Student: The target is a putative PIN family toxin component of a toxin-antitoxin system from unclassified Elusimicrobiota. Its sequence, possibly a single domain of the protein, is: MGQAPPLKRLVLDTNVLVSSLLFKGPSAQLPALWQNGAINLLASAAIIQEYARVLAYPKFGLSDAEIREILNDDLLPFITPVRVSQVPDVIKDDPPDNEFLACAIAGQADAIVSGDRHLLGLTACQHIPILTLRSLLDALGIR

The starting design is a 64-residue minibinder: RRRRWSRYLSKNYKNIAYFIYFLKKEEEGLEDEELSKEEFEKRYEENFDEEKFEKLYERFILGR

Folding the sequences together gives this model.
Amino acid sequence: MGQAPPLKRLVLDTNVLVSSLLFKGPSAQLPALWQNGAINLLASAAIIQEYARVLAYPKFGLSDAEIREILNDDLLPFITPVRVSQVPDVIKDDPPDNEFLACAIAGQADAIVSGDRHLLGLTACQHIPILTLRSLLDALGIR
Amino acid sequence: RRRRWSRYLSKNYKNIAYFIYFLKKEEEGLEDEELSKEEFEKRYEENFDEEKFEKLYERFILGR
């Protein structure tokens, strides 16, 4: 049996990323993984700004100082920035989701991790698989 | 003497500044010397301007 391909370079959709930082649950295991180098997060400018915008939603109750602390200490130092020149027009029903595809292609991601039905419905883009969080954790051997 | 108008300056500020430089350079198409992260951080520390850093952070990280 050959070894499975590594799943190191990952693009996370916004819900997976924000849930990992703010809530208990299976995604809460991810920050330790990206902070210790077991996975490497990729993000473009558009994706980072989307993360920051959603973290600022009033329902999360975070002050500006708390948001900046999360971004500056827990997230940004561990992201590999990706320059995106072209955004594919693959998802017609929710065009902003195409930013995750663009970043994954340009950054040569091993996978995109999402719970979004538009992204998951593709199964893969240019041979980059689109996984649920559970599928990622299973592939990493994590409960 | 340091001001306190900025309530939060991360110890990672140089890493974040490089990240903004990377993003800003692509957007503006600047043709200045492409600096490595380490060389950028060294030069940035020598010329740090907290007020400018804050404005760029707001624009490029927060999307304001």
């Amino acid at each position: 049996m050959g070894q499975a391909p590594p799943l190191k370079r990952l693009v996370l959709d916004t819900n997976v990323l924000v849930s990992s930082l703010l809530f208990k649950g299976p995604s809460a295991q991810l920050p330790a993984l990206w902070q210790n180098g077991a996975i490497n997060l990729l993000a473009s400018a558009a994706i980072i700004q989307e993360y920051a915008r959603v973290l600022a939603y009033p329902k999360f109750g975070l002050s500006d100082a708390e948001i900046r602390e999360i971004l500056n200490d827990d997230l940004l130092p561990f992201i590999t920035p990706v320059r995106v020149s072209q955004v594919p027009d693959v998802i017609k029903d929710d065009p902003p989701d195409n930013e995750f595809l663009a970043c994954a292609i340009a950054g040569q991601a091993d996978a995109i991790v999402s719970g979004d039905r538009h992204l998951l419905g593709l199964t893969a883009c240019q041979h980059i698989p689109i996984l649920t969080l559970r599928s990622l954790l299973d592939a990493l051997g994590i409960r | 003497r340091r001001r306190r108008w900025s309530r939060y300056l991360s110890k990672n500020y140089k890493n974040i500044a490089y990240f903004i430089y990377f993003l800003k350079k692509e957007e503006e198409g600047l043709e200045d010397e492409e600096l490595s992260k380490e060389e950028f951080e060294k030069r940035y520390e020598e010329n740090f301007d907290e007020e400018k850093f804050e404005k760029l952070y707001e624009r490029f990280i927060l999307g304001r």

How does it sit on the target?

Tutor: Every structure and binding outcome here is computed, and none is measured. The binder's first helix lays Ile16 against target Asn72 and Leu76, and Phe19 against target Ile48, Leu76, Ile79 and Pro81, a largely hydrophobic patch. Further along, binder Phe22 and Glu26 meet target Arg83. From the third helix, Tyr57 rests on target Arg68 and Asn72, while binder Glu54 and Glu58 form salt bridges with that arginine. This design is our reference until a step improves on it.

Student: I claim the Phe60Tyr variant and the reference bind about equally. True or false?

Tutor: True, they are predicted to bind about equally. Binder residue 60 makes a backbone hydrogen bond to target Gln49 with either ring in place, so the added hydroxyl probably has little to contribute. The reference keeps Phe60.

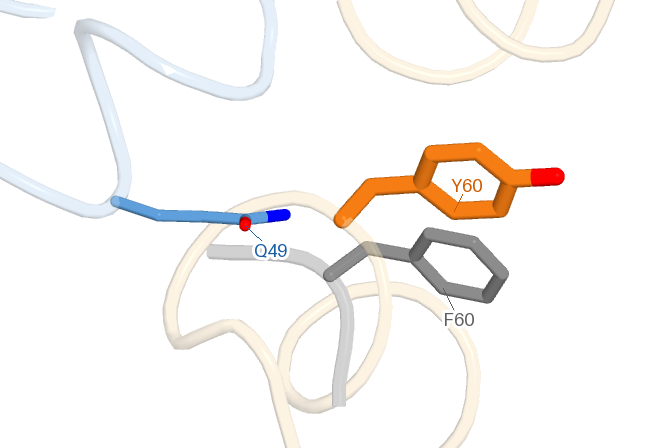
Phe60Tyr beside target Gln49, with the old side chain in gray, the new one in orange and the target in blue. Only one of the repeated predictions is pictured each time, with dashes for its possible hydrogen bonds; some don't hold up in repeat predictions, and the text doesn't count them.

Student: Suppose I say Ile16His with Phe19Tyr makes a better binder. Agree or disagree?

Tutor: Disagree; predicted binding is far worse. The original side chains cover the patch around target Leu76, whereas the variant cannot be placed reliably. Both changes bring polar groups to a greasy surface, where burying them may be costly, but I cannot separate their effects.

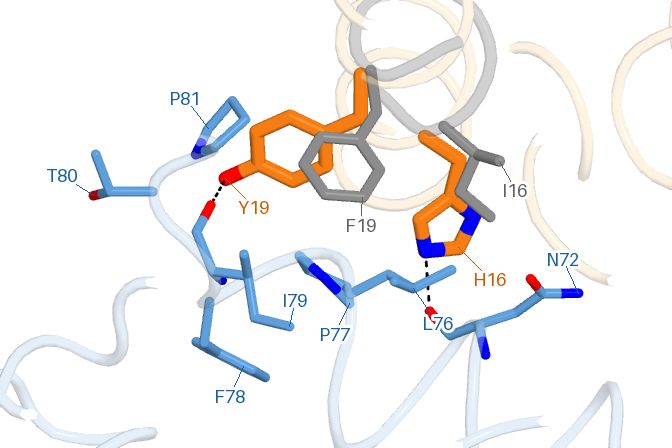
Ile16His and Phe19Tyr with target Asn72 and the stretch from Leu76 to Pro81.

Student: Does Glu26Asp with Tyr57Arg show enhanced affinity over the reference?

Tutor: No, computed affinity is greatly diminished, and the binder's position becomes uncertain. In the reference, Glu26 hydrogen-bonds to the backbone of target Val84, which the shorter aspartate might not reach. Arginine at binder position 57 would also put a positive charge near target Arg68. Either could hurt.

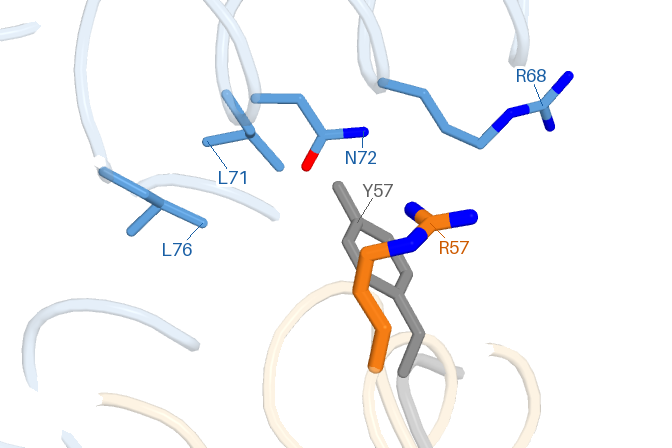
Tyr57Arg with target Arg68, Leu71, Asn72 and Leu76.

Student: Would ordering Phe22Leu with Leu23Glu give me a better binder than I have now?

Tutor: No, expect a far worse one. Binder Phe22 lies against target Pro81 and Arg83, and binder Leu23 against target Ala45; with both replaced, no dependable arrangement emerges. A carboxylate seems a poor partner for alanine's methyl group, though this pair does not isolate it.

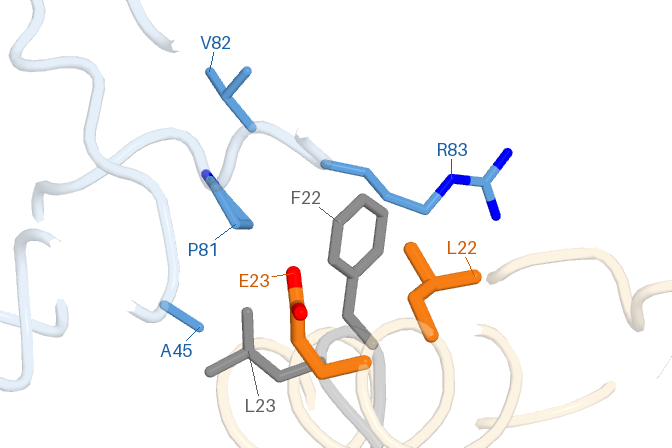
Phe22Leu and Leu23Glu with target Ala45, Pro81, Val82 and Arg83.

Student: Choose one label for Ser10Ala with Glu34Leu: beneficial, detrimental or neutral.

Tutor: Detrimental to predicted binding. Binder position 10 has no consistent contact either way. Glu34, in a binder loop, forms a salt bridge with target Arg83, which leucine only grazes, and binder Tyr57 also loses its contact with target Arg68. The missing charge pair may matter, but so might a change in the loop around position 10.

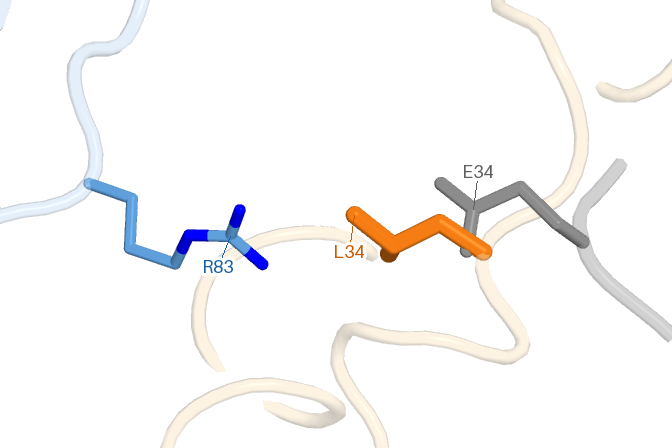
Glu34Leu beside target Arg83.

Student: Is Ser10Arg with Glu26Tyr worth pursuing for binding?

Tutor: No, it is modelled to bind far worse, with no trustworthy placement. A bulky ring may not fit where binder Glu26 meets target Arg83 and Val84. Binder Ser10 has no regular partner to lose, but an arginine there could have effects of its own.

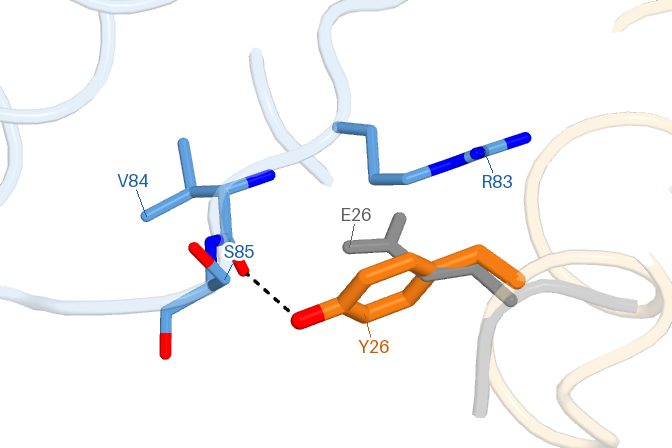
Glu26Tyr with target Arg83, Val84 and Ser85.

Student: True or false: Tyr57Leu binds about as well as the reference?

Tutor: False; it is predicted to bind far worse. The tyrosine lies against target Arg68 and Asn72 and hydrogen-bonds to the latter. The variant has no clear binding mode to inspect, but leucine lacks both the flat ring and the hydroxyl, so I infer that hydrophobicity alone is insufficient here.

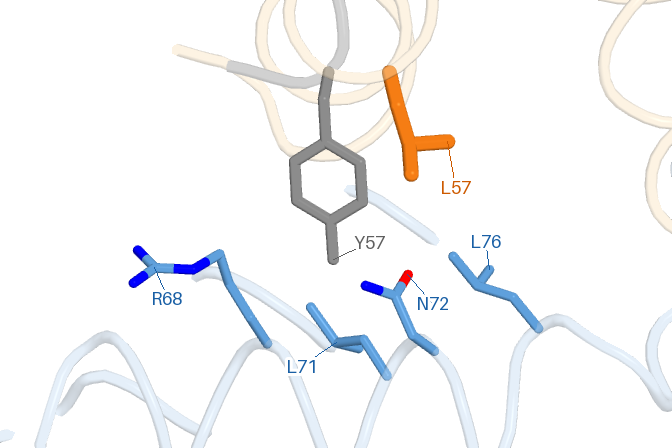
Tyr57Leu with target Arg68, Leu71, Asn72 and Leu76.

Student: My claim is that Phe22Lys with Tyr57Arg beats the reference. Do you agree?

Tutor: I disagree; computed binding is far worse, and the new contacts cannot be read with confidence. The binder's rings at 22 and 57 rest on target Arg83 and Arg68, respectively. Making them positively charged plausibly trades packing for repulsion, although each change's share is unknown.

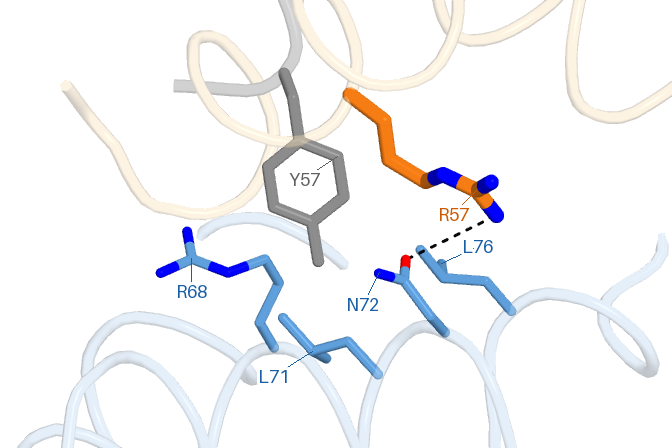
Tyr57Arg among target Arg68, Leu71, Asn72 and Leu76.

Student: Does Tyr57Thr enhance affinity?

Tutor: No, predicted affinity falls sharply, and the complex is poorly defined. Threonine has a hydroxyl, but holds it close to the backbone. It probably can neither reach target Asn72 as tyrosine does nor cover target Arg68.

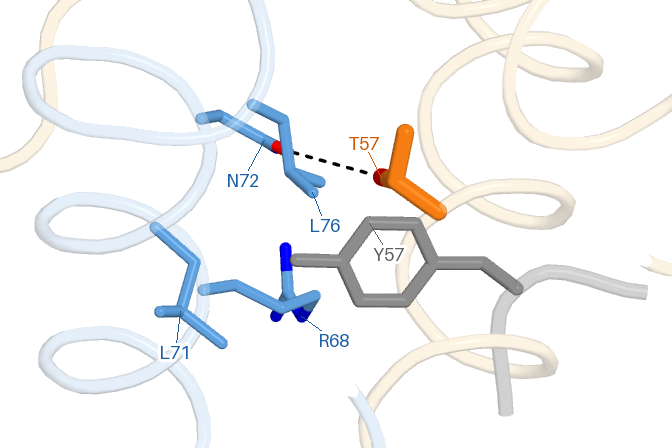
Tyr57Thr with target Arg68, Leu71, Asn72 and Leu76.

Student: If I order Phe22Thr, do I get a better binder?

Tutor: No, an equivalent one by prediction, so Phe22 stays. Threonine still touches target Pro81 but gives up target Arg83. Binder Glu34 loses its salt bridge to that arginine, while binder Arg59 gains a backbone hydrogen bond to target Gln49. Apparently neither the ring nor that bridge is indispensable, which raises suspicion of Leu23Glu in the earlier pair without proving it responsible.

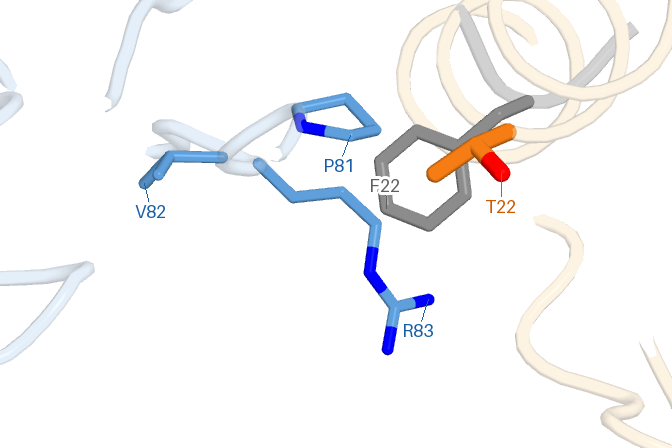
Phe22Thr with target Pro81, Val82 and Arg83.

Student: Is Ile16Tyr beneficial, detrimental or neutral?

Tutor: Strongly detrimental to modelled binding. The isoleucine fits against target Asn72 and Leu76, while the tyrosine variant finds no convincing position. My inference is that this site has trouble accommodating a large ring with a polar group, which would fit the pair containing Ile16His too.

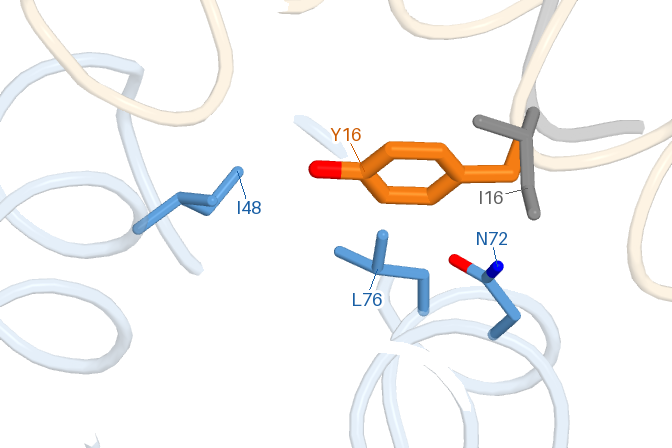
Ile16Tyr laid onto the reference's pose, with target Ile48, Asn72 and Leu76.

Student: For binding, is Tyr57Gly worth pursuing?

Tutor: No, it is expected to bind far worse, and where it sits is unclear. Glycine removes the whole side chain that meets target Arg68 and Asn72, and may loosen the binder's third helix. Since leucine and threonine also fare badly, the common cause is probably the loss of tyrosine's packing and hydrogen bond.

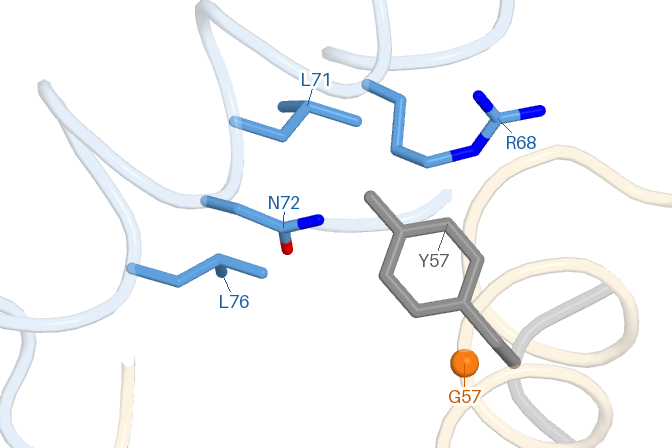
Tyr57Gly with target Arg68, Leu71, Asn72 and Leu76.

Student: The Asn12Lys variant and the reference bind about equally. True or false?

Tutor: False; the variant is predicted to bind better and becomes the reference. Asn12, in the binder's first helix, hydrogen-bonds to target Asp73 and the backbone of target Asn72, and touches target Pro77. Lysine instead bonds to the backbone of Asp73 and lies along both Pro77 and target Phe78. Its long hydrocarbon stem likely supplies extra packing while it still donates a hydrogen bond. No salt bridge with Asp73 appears, despite the opposite charges.

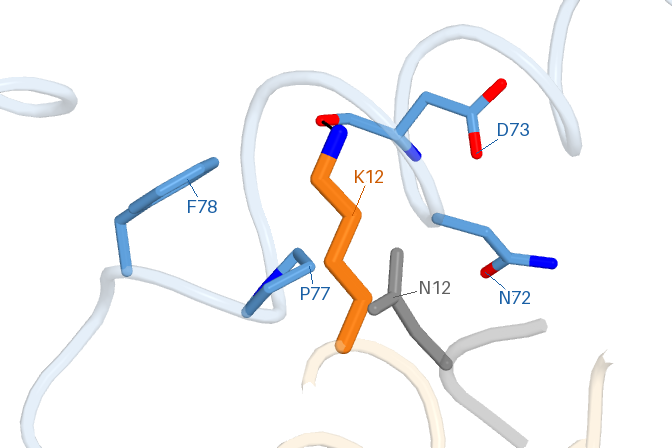
Asn12Lys with target Asn72, Asp73, Pro77 and Phe78.

Student: Agree or disagree: Lys12Asn with Glu54Met is a better binder than this new reference?

Tutor: Disagree; its computed binding is far worse. The restored asparagine touches target Pro77 and bonds to the backbone of target Asn72, but misses target Phe78. Methionine gives up the salt bridge to target Arg68 and finds no lasting partner. Binder Tyr13 also loses its hold on Asn72, and binder Ile16 its contact with Pro77. The drop seems larger than simply undoing the previous step, which suggests that Glu54 matters too.

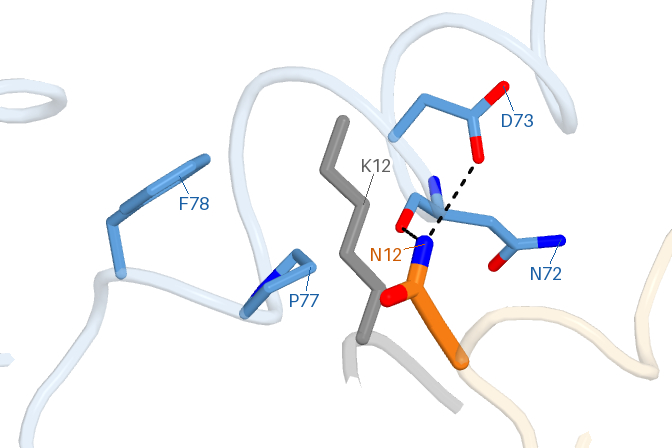
Lys12Asn with target Asn72, Asp73, Pro77 and Phe78.

Student: Does Glu46Lys with Phe60Tyr show enhanced affinity?

Tutor: No, predicted affinity is comparable, and neither change is kept. Position 46, in the binder's second helix, makes no persistent contact with either charge. Binder position 60 again retains its backbone hydrogen bond to target Gln49, so the interface seems to notice little.

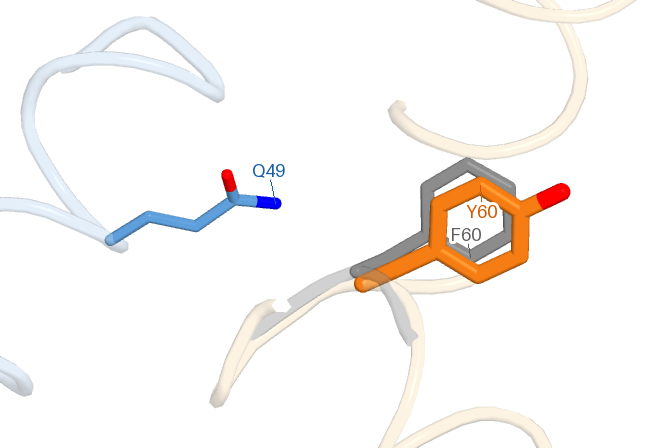
Phe60Tyr next to target Gln49.

Student: Would ordering Ile16Ala get me a better binder?

Tutor: No, a far worse one according to the prediction. In the reference, Ile16 contacts target Asn72, Leu76 and Pro77; alanine merely brushes Asn72 and Leu76. Binder Lys12 also loses its contacts with target Asp73, Pro77 and Phe78. Binder Phe19 gains contact with Leu76, and binder Arg64 pairs with target Asp64 but comes near the like charge of target Arg68. The small side chain probably leaves a gap that unsettles the interface, so this position appears sensitive to too little bulk as well as too much.

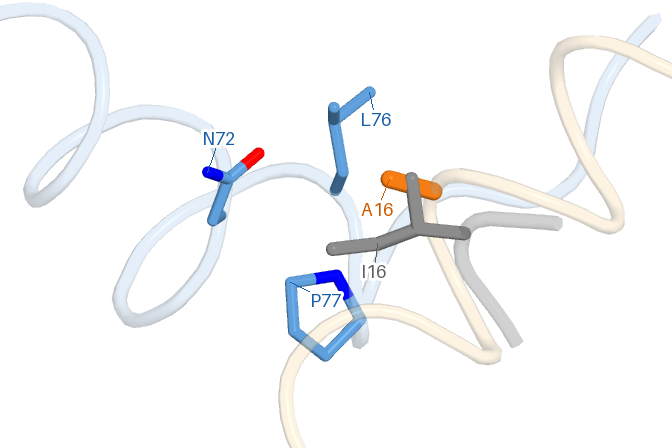
Ile16Ala with target Asn72, Leu76 and Pro77.

Student: Which label fits Glu26Gln with Phe53Tyr: beneficial, detrimental or neutral?

Tutor: Beneficial for predicted binding, and both changes enter the reference. Like glutamate, glutamine leans on target Arg83 and hydrogen-bonds to the backbone of target Val84. Binder Glu31 now touches Arg83 as well, while position 53, in the binder's third helix, has no stable target contact before or after. Glutamine keeps the same reach and may be easier to bury without a charge, but the contacts do not clearly explain the gain, and neither change can take the credit alone.

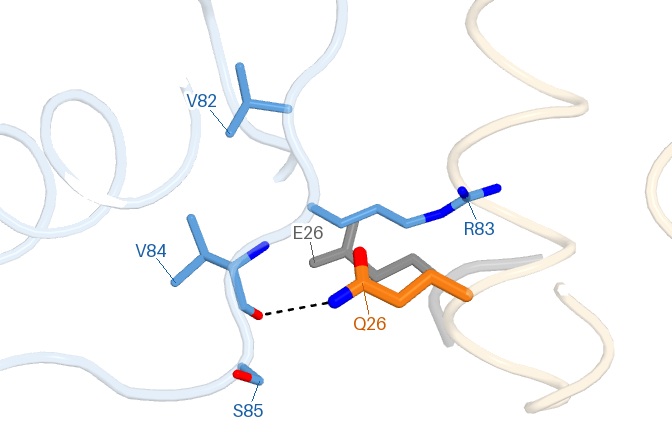
Glu26Gln with target Val82, Arg83, Val84 and Ser85.

Student: Which design is best overall?

Tutor: The one carrying Asn12Lys, Glu26Gln and Phe53Tyr. It is predicted to bind far better than the starting design, with a confidently modelled interface. Its sequence is: RRRRWSRYLSKKYKNIAYFIYFLKKQEEGLEDEELSKEEFEKRYEENFDEEKYEKLYERFILGR

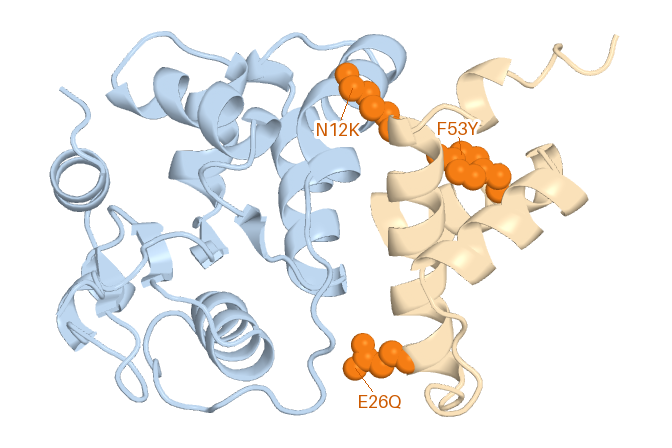
The whole final complex, with the target in pale blue, the binder in pale orange and the changed side chains Lys12, Gln26 and Tyr53 as orange spheres.

Student: So what does this target want from a binder?

Tutor: The predictions favor a closely fitted hydrophobic center. Binder Ile16, Phe19 and Ile61 cover the target surface formed by Ile48, Leu76, Ile79 and Pro81, with binder Leu23 on target Ala45. Of these, only position 16 is varied alone, and it prefers the medium-sized, branched isoleucine. Binder position 57 favors tyrosine, which spans target Arg68, Asn72 and Leu76 and hydrogen-bonds to Asn72.

Around that center, they favor a long lysine at binder position 12 reaching target Asp73, Pro77 and Phe78, and acidic residues at binder positions 54 and 58 facing target Arg68. They also favor glutamine at binder position 26 beside target Arg83 and Val84, at least when accompanied by binder Tyr53. Binder positions 22, 46 and 60 tolerate threonine, lysine and tyrosine, respectively, without gain.

They argue against replacing binder Tyr57 and against much smaller or larger residues at position 16. More tentatively, since those changes come in pairs, they discourage polar groups on the hydrophobic patch, positive charges facing the target's arginines, removing the acid at binder position 54, and altering the reach of binder position 26.